# Designing a nanobody against a plant Gag-pol polyprotein

The target is a Gag-pol polyprotein from Pentapetalae, possibly just one domain of it.

Target sequence: MVAYLRSMNIKTWKSVLFGWTPPQRTLPDGTLIEKPEMEWTVKEREASMENSKALDAIRGCVNINVDILIRTCASAKEAWETLACVFEGTPKA

Starting nanobody (VHH): QVQLVESGGGLVQAGGSLRLSCAASGSNFENYHMGWYRQAPGKQRDFLAVITIYGTTTYADSVKGRFTISRDNAKNTAYLQMNSLKVEDTAVYYCAAAYPGATRFDYWGQGTQVTVSS

The predicted pose of the binder on its target:
């Protein structure tokens, strides 16, 4: 799995390493809130797409019994870390 | 965890320019939203600018067009370029960081004094 994921382009692999969260904007008082998707910039859309590619790659490497554990993950990092916990025998990190 | 240290403050004439730096230590600087705030004596802390992990910027109306936030992830540093400074800009300037998904900036520097003289 790691060799396959490393064959992805650098942007996709960065989604696994650093994680993705929905884009945010600030209110006048400095509070951070999620942006509506219609307001996402090109870069923010690209990051979401790279996360989706990484998620698809991870899910393509696992059988259905393992996929059940990660299919609701929104981020590839979350999915990757969940698999690390399962295969290393550790509780939630 | 990230630790932030501001520098570049000082005394400047009205109409002048100043560039503040915010050096970050710790890991994963590129995965923090970075912001600048200021606080004048006896006043509440004011939001000035944010630059997200994707490079998107937002400015308070009071500084839009005069101030520019930027970041250099290779140097683990955020910047605030301040042009056309006014006496009203006199304050302690704070760098701040937020992890993606947070609702507020939880990491703060100690501040750097900016004094604008007429």
């Amino acid at each position: 799995m790691v060799a396959y994921l490393r064959s992805m382009n650098i942007k996709t692999w960065k989604s696994v390493l650093f994680g993705w969260t929905p884009p945010q904007r600030t209110l006048p008082d400095g509070t951070l809130i999620e942006k509506p998707e219609m307001e996402w910039t090109v870069k923010e859309r690209e990051a979401s797409m790279e996360n989706s590619k990484a998620l698809d790659a991870i899910r393509g490497c696992v059988n259905i019994n393992v996929d059940i554990l990660i299919r609701t993950c929104a981020s590839a990092k979350e999915a990757w870390e969940t698999l690390a916990c399962v295969f290393e025998g550790t509780p939630k990190a | 965890q990230v630790q932030l240290v501001e520098s570049g403050g000082g005394l400047v004439q009205a109409g002048g320019s100043l560039r503040l730096s915010c050096a970050a230590s710790g890991s994963n600087f590129e995965n923090y939203h970075m912001g600048w705030y200021r606080q004048a004596p006896g006043k509440q802390r004011d939001f000035l600018a944010v630059i997200t992990i994707y490079g998107t910027t937002t400015y308070a109306d009071s500084v839009k067009g005069r101030f520019t936030i930027s970041r250099d992830n290779a140097k683990n540093t955020a910047y605030l370029q301040m042009n056309s400074l006014k006496v009203e800009d006199t304050a302690v300037y704070y760098c701040a960081a937020a992890y993606p998904g947070a609702t507020r900036f939880d990491y703060w520097g100690q501040g750097t004094q900016v004094t604008v003289s007429s």

The site spans a loop-rich stretch around target F18 to T21, strands carrying Q24, T26 and L32, and a helix bearing K43, E44 and A47. Numbering is sequential along each chain, not an antibody scheme, and all mutations are in the binder. Every structure and effect on binding described here comes from computation, not experiment.

## Design 1

Q: What does N to I at position 31, in CDR1, do to the starting nanobody?

A: It is expected to reduce affinity. N31 only grazes target F18. Isoleucine might suit that aromatic ring, but the mutant has no reliable pose, so contacts cannot explain the loss. The starting nanobody remains the working design.

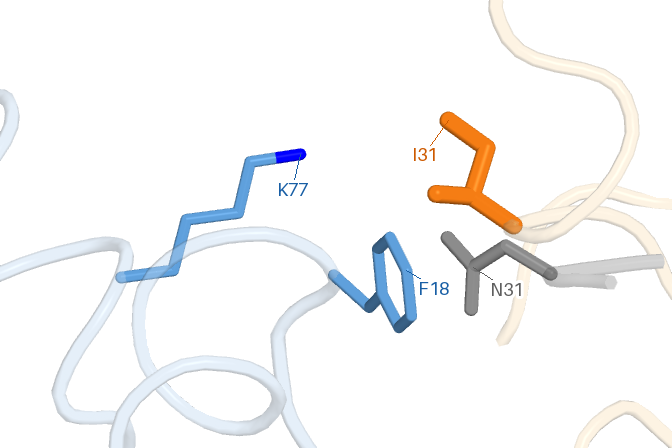
N to I at position 31 near target F18 and K77, with the old side chain gray, the new orange and target residues blue. Here and below, any dashes link polar atoms that lie close in one sampled model; a bond that most other predictions lack is treated as absent in the text.

## Design 2

Q: What follows from T to E at position 52 (CDR2), plus A to Y at 102, R to D at 104 and F to L at 105 (CDR3)?

A: The set is expected to reduce affinity and is dropped. Originally, the A102 backbone hydrogen-bonds to target Q24 and F105 rests against target L32, while T52 and R104 contribute little contact. The mutant's placement is uncertain, and no single mutation can be blamed.

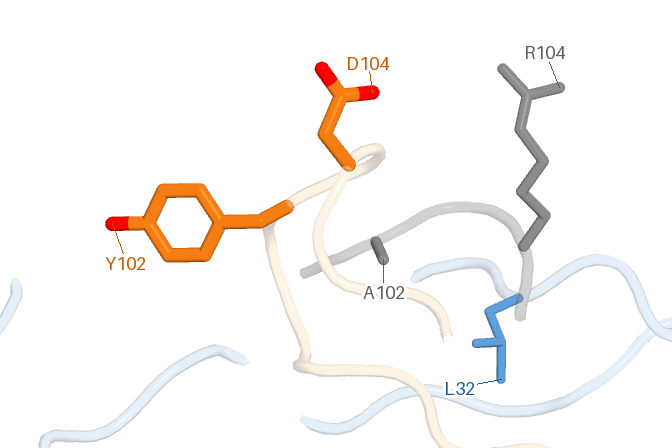
A to Y at 102 and R to D at 104, overlaid on the earlier pose near target L32.

## Design 3

Q: How does N to D at position 31 fare with V to I at 50, in CDR2?

A: Reduced affinity is expected, so neither is kept. V50 sits against target T26, where isoleucine might crowd, and aspartate brings charge near target F18. Both explanations are tentative without a dependable pose.

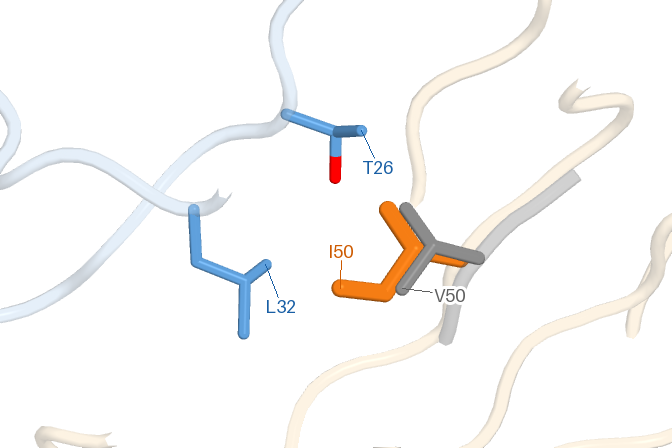
V to I at 50, with target T26 and L32.

## Design 4

Q: What about Y to R at position 99 and P to R at 100, both in CDR3?

A: This pair is expected to reduce affinity and is set aside. Y99 brushes target Q24 and K77, and P100 lies against target T21. Added positive charge near a lysine may be unfavorable, but the mutant cannot be placed with confidence.

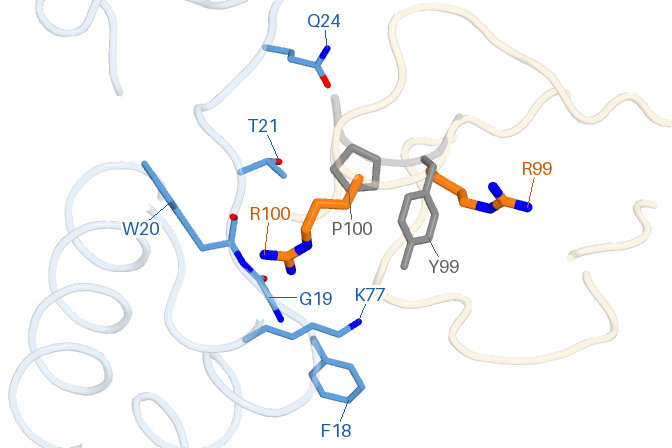
The arginines at 99 and 100, overlaid on the earlier pose near target F18 to T21, Q24 and K77.

## Design 5

Q: What comes of G to D at position 55 (CDR2) with A to G at 102?

A: Together they are expected to enhance affinity, and this becomes the working design. G55 has no stable contact, whereas D55 forms a salt bridge with target K43. G102 keeps the backbone hydrogen bond to target Q24, though binder P100 stops packing against target T21. The charge pair plausibly explains the gain, but is not tested alone.

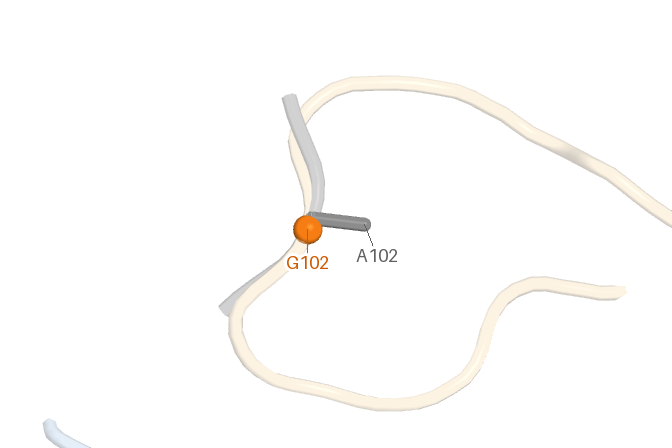
A to G at 102, with no target residue close enough to draw.

## Design 6

Q: How do V to T at position 50, G to L at 101, T to P at 103 and F to W at 105 fare?

A: They are expected to reduce affinity sharply and are discarded. In the working design, the G101 backbone bonds to target Q24, and T103 pairs backbone to backbone with target L32. Proline lacks an amide hydrogen and could disrupt that pairing, although no reliable pose shows this.

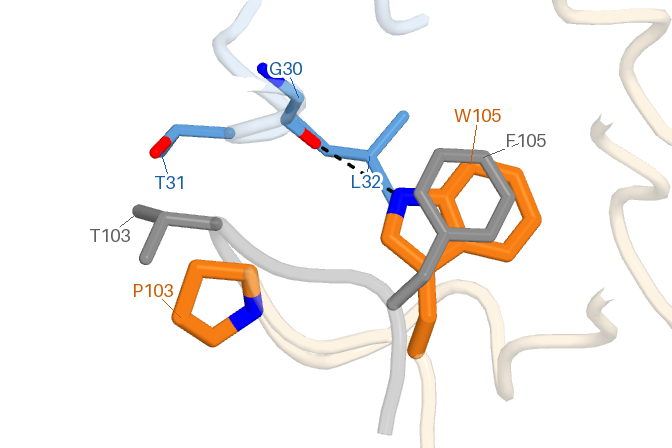
F to W at 105 and T to P at 103, with target G30, T31 and L32.

## Design 7

Q: What happens with N to V at position 28 (CDR1), N to W at 31, G to N at 101 and T to M at 103?

A: A large reduction in affinity is expected, and the working design stands. N28 skims target F18 and N31 now packs against it, while positions 101 and 103 supply backbone bonds. The mutant's binding mode is unresolved, leaving the cause open.

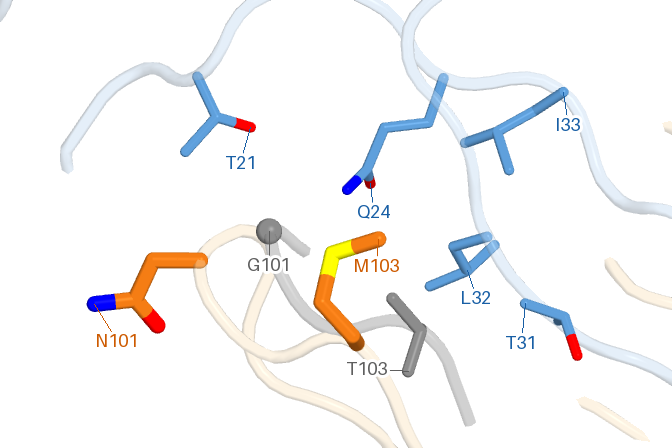
T to M at 103 and G to N at 101, with target T21, Q24 and T31 to I33.

## Design 8

Q: What does G to T at position 101 do alone?

A: It is expected to reduce affinity greatly and is not kept. G101 bonds to target Q24 through its backbone, and the threonine mutant has no trustworthy pose. Since leucine and asparagine here also appear in losing designs, the loop probably needs glycine's small size or unusual backbone angles.

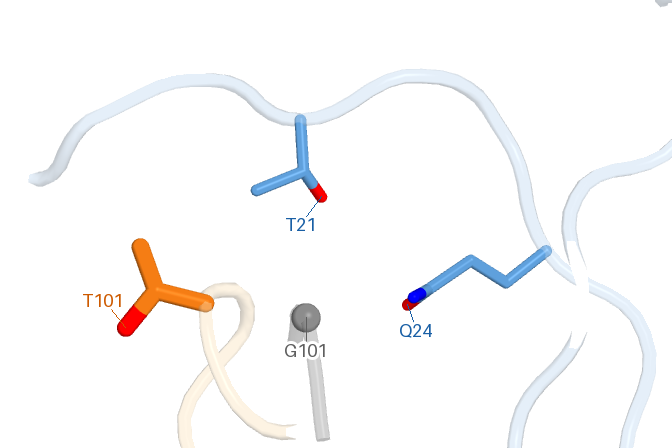
G to T at 101, with target T21 and Q24.

## Design 9

Q: What is the effect of V to P at position 50?

A: Proline is expected to enhance affinity and joins the working design. Both residues pack against target T26, so the contacts do not explain the gain. The compact ring may fit better or steady the start of CDR2.

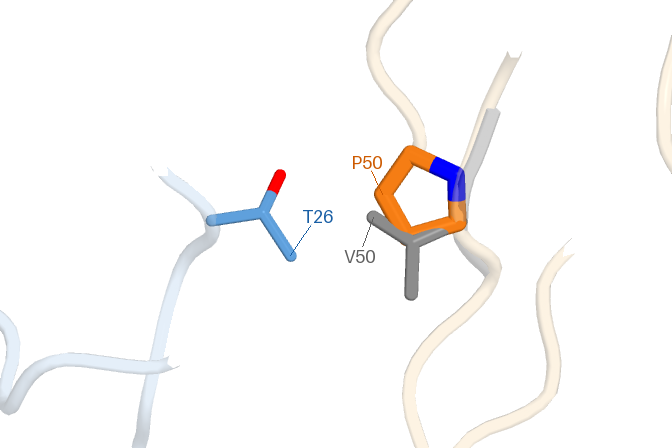
V to P at 50, with target T26.

## Design 10

Q: What is the effect of A to P at position 98, in CDR3?

A: This proline is expected to reduce affinity severely and is dropped. A98 makes only glancing contact with target L32, yet the mutant cannot be placed reliably. Proline may distort the base of CDR3, displacing the residues that follow.

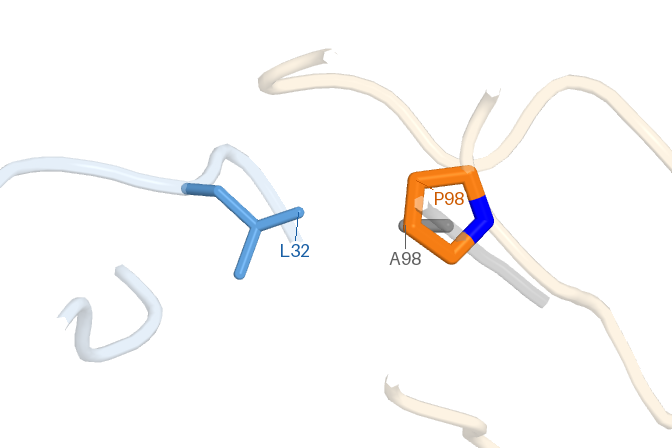
A to P at 98, overlaid on the earlier pose near target L32.

## Design 11

Q: What follows from H to N at position 33 (CDR1), Y to H at 54 (CDR2), P to N at 100 and R to Y at 104?

A: Greatly reduced affinity is expected, so none is retained. H33 hydrogen-bonds to target Q24 and packs against target L32, while Y54 lies along target K43, E44 and A47. P100 and R104 are peripheral. Shrinking the side chains at 33 and 54 could cost packing, but the new pose is uncertain.

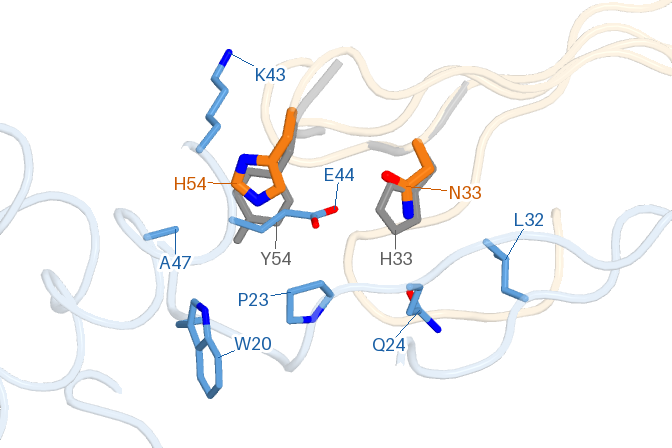
Y to H at 54 and H to N at 33, overlaid on the earlier pose near target residues including Q24, L32 and E44.

## Design 12

Q: How does T to V at position 56 (CDR2) fare with G to A at 102?

A: The pair is expected to leave affinity about unchanged and is not adopted. Either residue at 56 merely skirts target K35, T41 and E44, and A102 keeps the backbone bond to target Q24. Binder E30 loses a salt bridge to target K14, and binder Y54 its packing against target K43, at little apparent net cost.

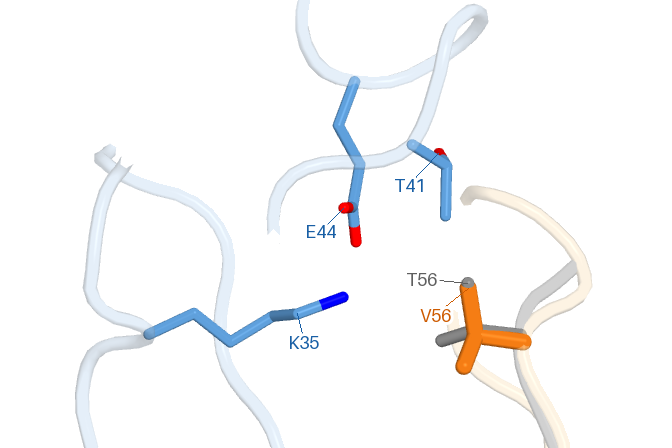
T to V at 56, with target K35, T41 and E44.

## Design 13

Q: What comes of N to I at position 31, T to V at 56, Y to L at 99 and P to Q at 100?

A: The combination is expected to enhance affinity and becomes the working design. P100 hardly reaches the target, but Q100 hydrogen-bonds to the backbone of target F18 and G19 and to target T21, which it also packs against. Binder G101 gains a backbone bond to target T21.

I31 packs against target F18 as N31 did, V56 stays marginal, L99 makes no lasting contact, and binder E30 loses its salt bridge to target K14. Glutamine's amide, both donor and acceptor, is the likeliest contributor, though it is not isolated. I31 lost in design 1, so it either depends on context or is offset here.

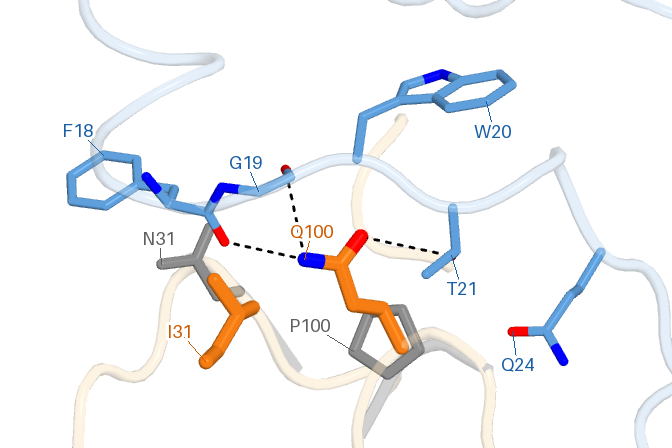
P to Q at 100 and N to I at 31, with target F18 to T21 and Q24.

## Design 14

Q: What about T to I at position 58 (CDR2) with T to S at 103?

A: They are expected to reduce affinity sharply, and both are dropped. T58 only brushes target T26, while T103 pairs with the backbone of target L32. Threonine's branching may favor that extended shape, but the mutant lacks a dependable pose and either mutation could be responsible.

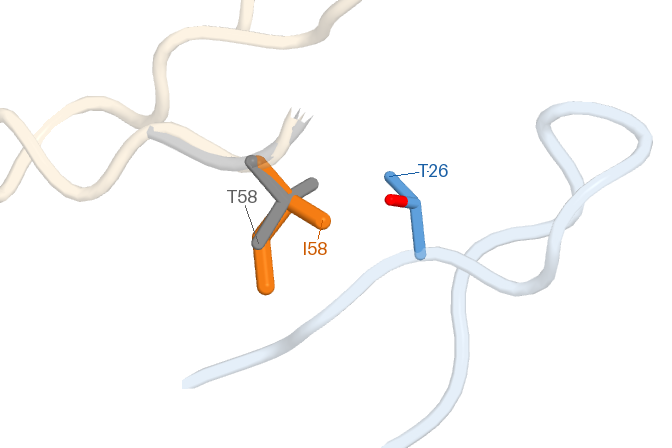
T to I at 58, overlaid on the earlier pose near target T26.

## Design 15

Q: What happens with Y to N at position 54, D to A at 55, V to L at 56 and Q to H at 100?

A: A steep reduction in affinity is expected, and the working design stays. The set removes the ring lying on the target helix, the charge paired with target K43 and the amide reaching target F18, G19 and T21. No credible pose emerges, and their separate costs are unknown.

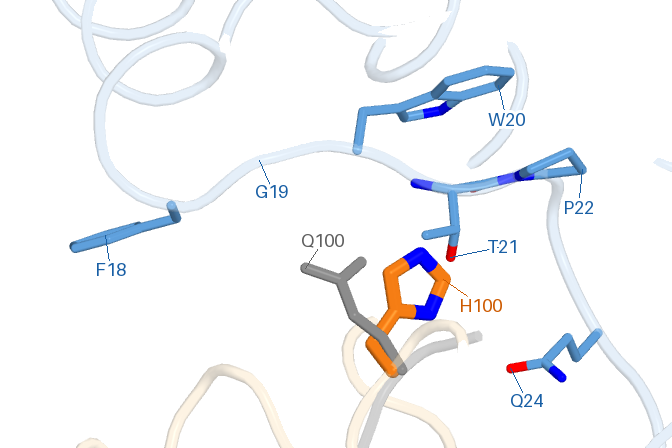
Q to H at 100, overlaid on the earlier pose near target F18 to P22 and Q24.

## Design 16

Q: How does Y to W at position 54 fare with T to N at 103?

A: This pair is expected to reduce affinity greatly and is discarded. Y54 packs against target K43, E44 and A47, but W54 keeps only A47. N103 preserves the backbone pairing with target L32, while binder G101 loses its bond to target T21. Tryptophan may fit the helix poorly, or asparagine may shift CDR3.

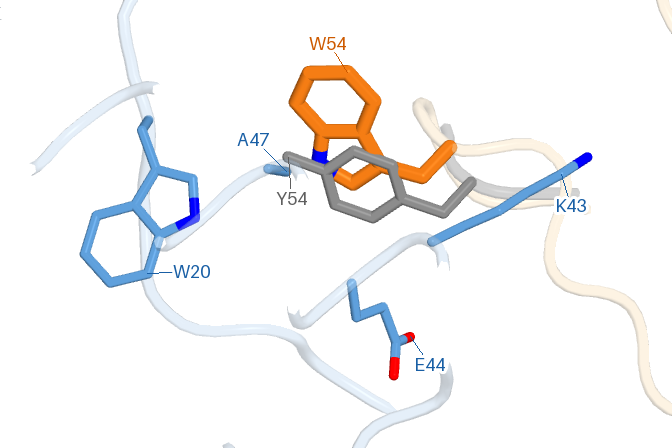
Y to W at 54, with target W20, K43, E44 and A47.

## Design 17

Q: What follows from N to I at position 28 with G to A at 102?

A: Affinity is expected to stay much the same, so the working design is retained. I28 packs against target F18, which N28 only grazes, but binder F105 loses its packing against target G30. A102 again keeps the bond to target Q24, suggesting that either small residue serves.

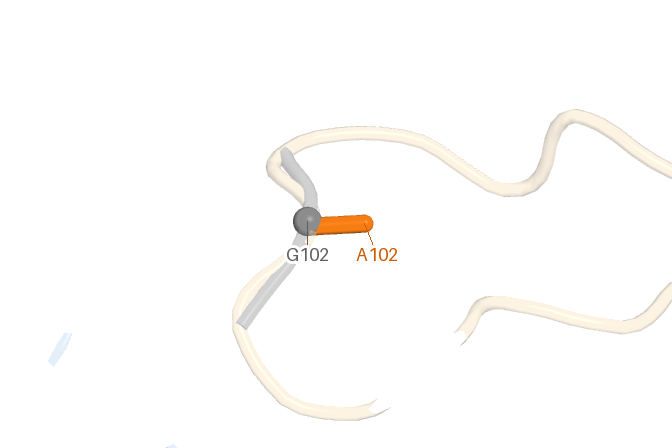
G to A at 102, with no target residue close enough to draw.

## Design 18

Q: What does R to W at position 104 do alone?

A: It is expected to reduce affinity severely and is not kept. R104 scarcely meets target L32, and the mutant's placement is unreliable, so contacts offer no explanation. Aspartate and tyrosine here also occur in losing designs, hinting that arginine supports the loop.

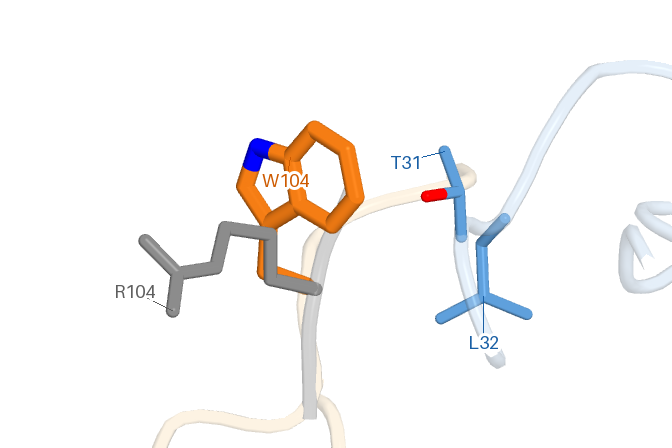
R to W at 104, overlaid on the earlier pose near target T31 and L32.

## What the target wants from a binder

Design 13 is the best overall, carrying I31, P50, D55, V56, L99, Q100 and G102. Its predicted affinity is far above the starting nanobody's, and its modelled interface is moderately confident.

Final sequence: QVQLVESGGGLVQAGGSLRLSCAASGSNFEIYHMGWYRQAPGKQRDFLAPITIYDVTTYADSVKGRFTISRDNAKNTAYLQMNSLKVEDTAVYYCAAALQGGTRFDYWGQGTQVTVSS

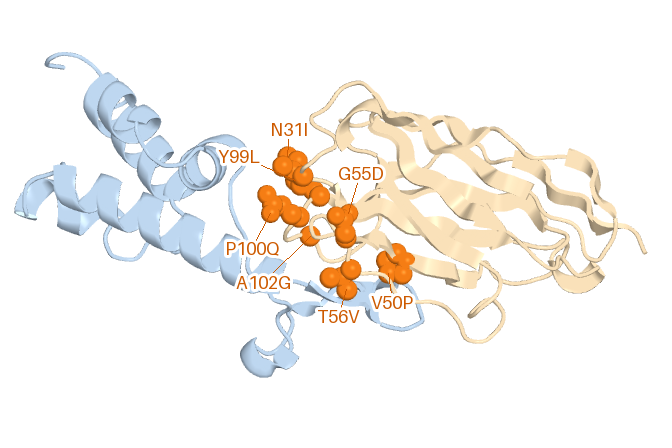
The final complex, with the target pale blue, the binder pale orange and side chains that differ from the start as orange spheres.

The predictions favor a CDR3 that holds the target largely through its backbone: glycine at 101 for target T21 and Q24, glycine or alanine at 102 for Q24, and threonine at 103 paired with L32. Glutamine at 100 adds polar bonds to the target's F18 to T21 stretch.

Around this core, they favor binder H33 and F105 against target L32, framework F47 and compact P50 against target T26, and tyrosine at 54 along the helix, beside an acidic 55 facing target K43. Binder I31 covers target F18, though its own benefit is unproven.

The clearest things to avoid, each tested alone, are threonine at 101, proline at 98 and tryptophan at 104. Replacing Y54 or T103 also looks risky, although both were changed only in combinations.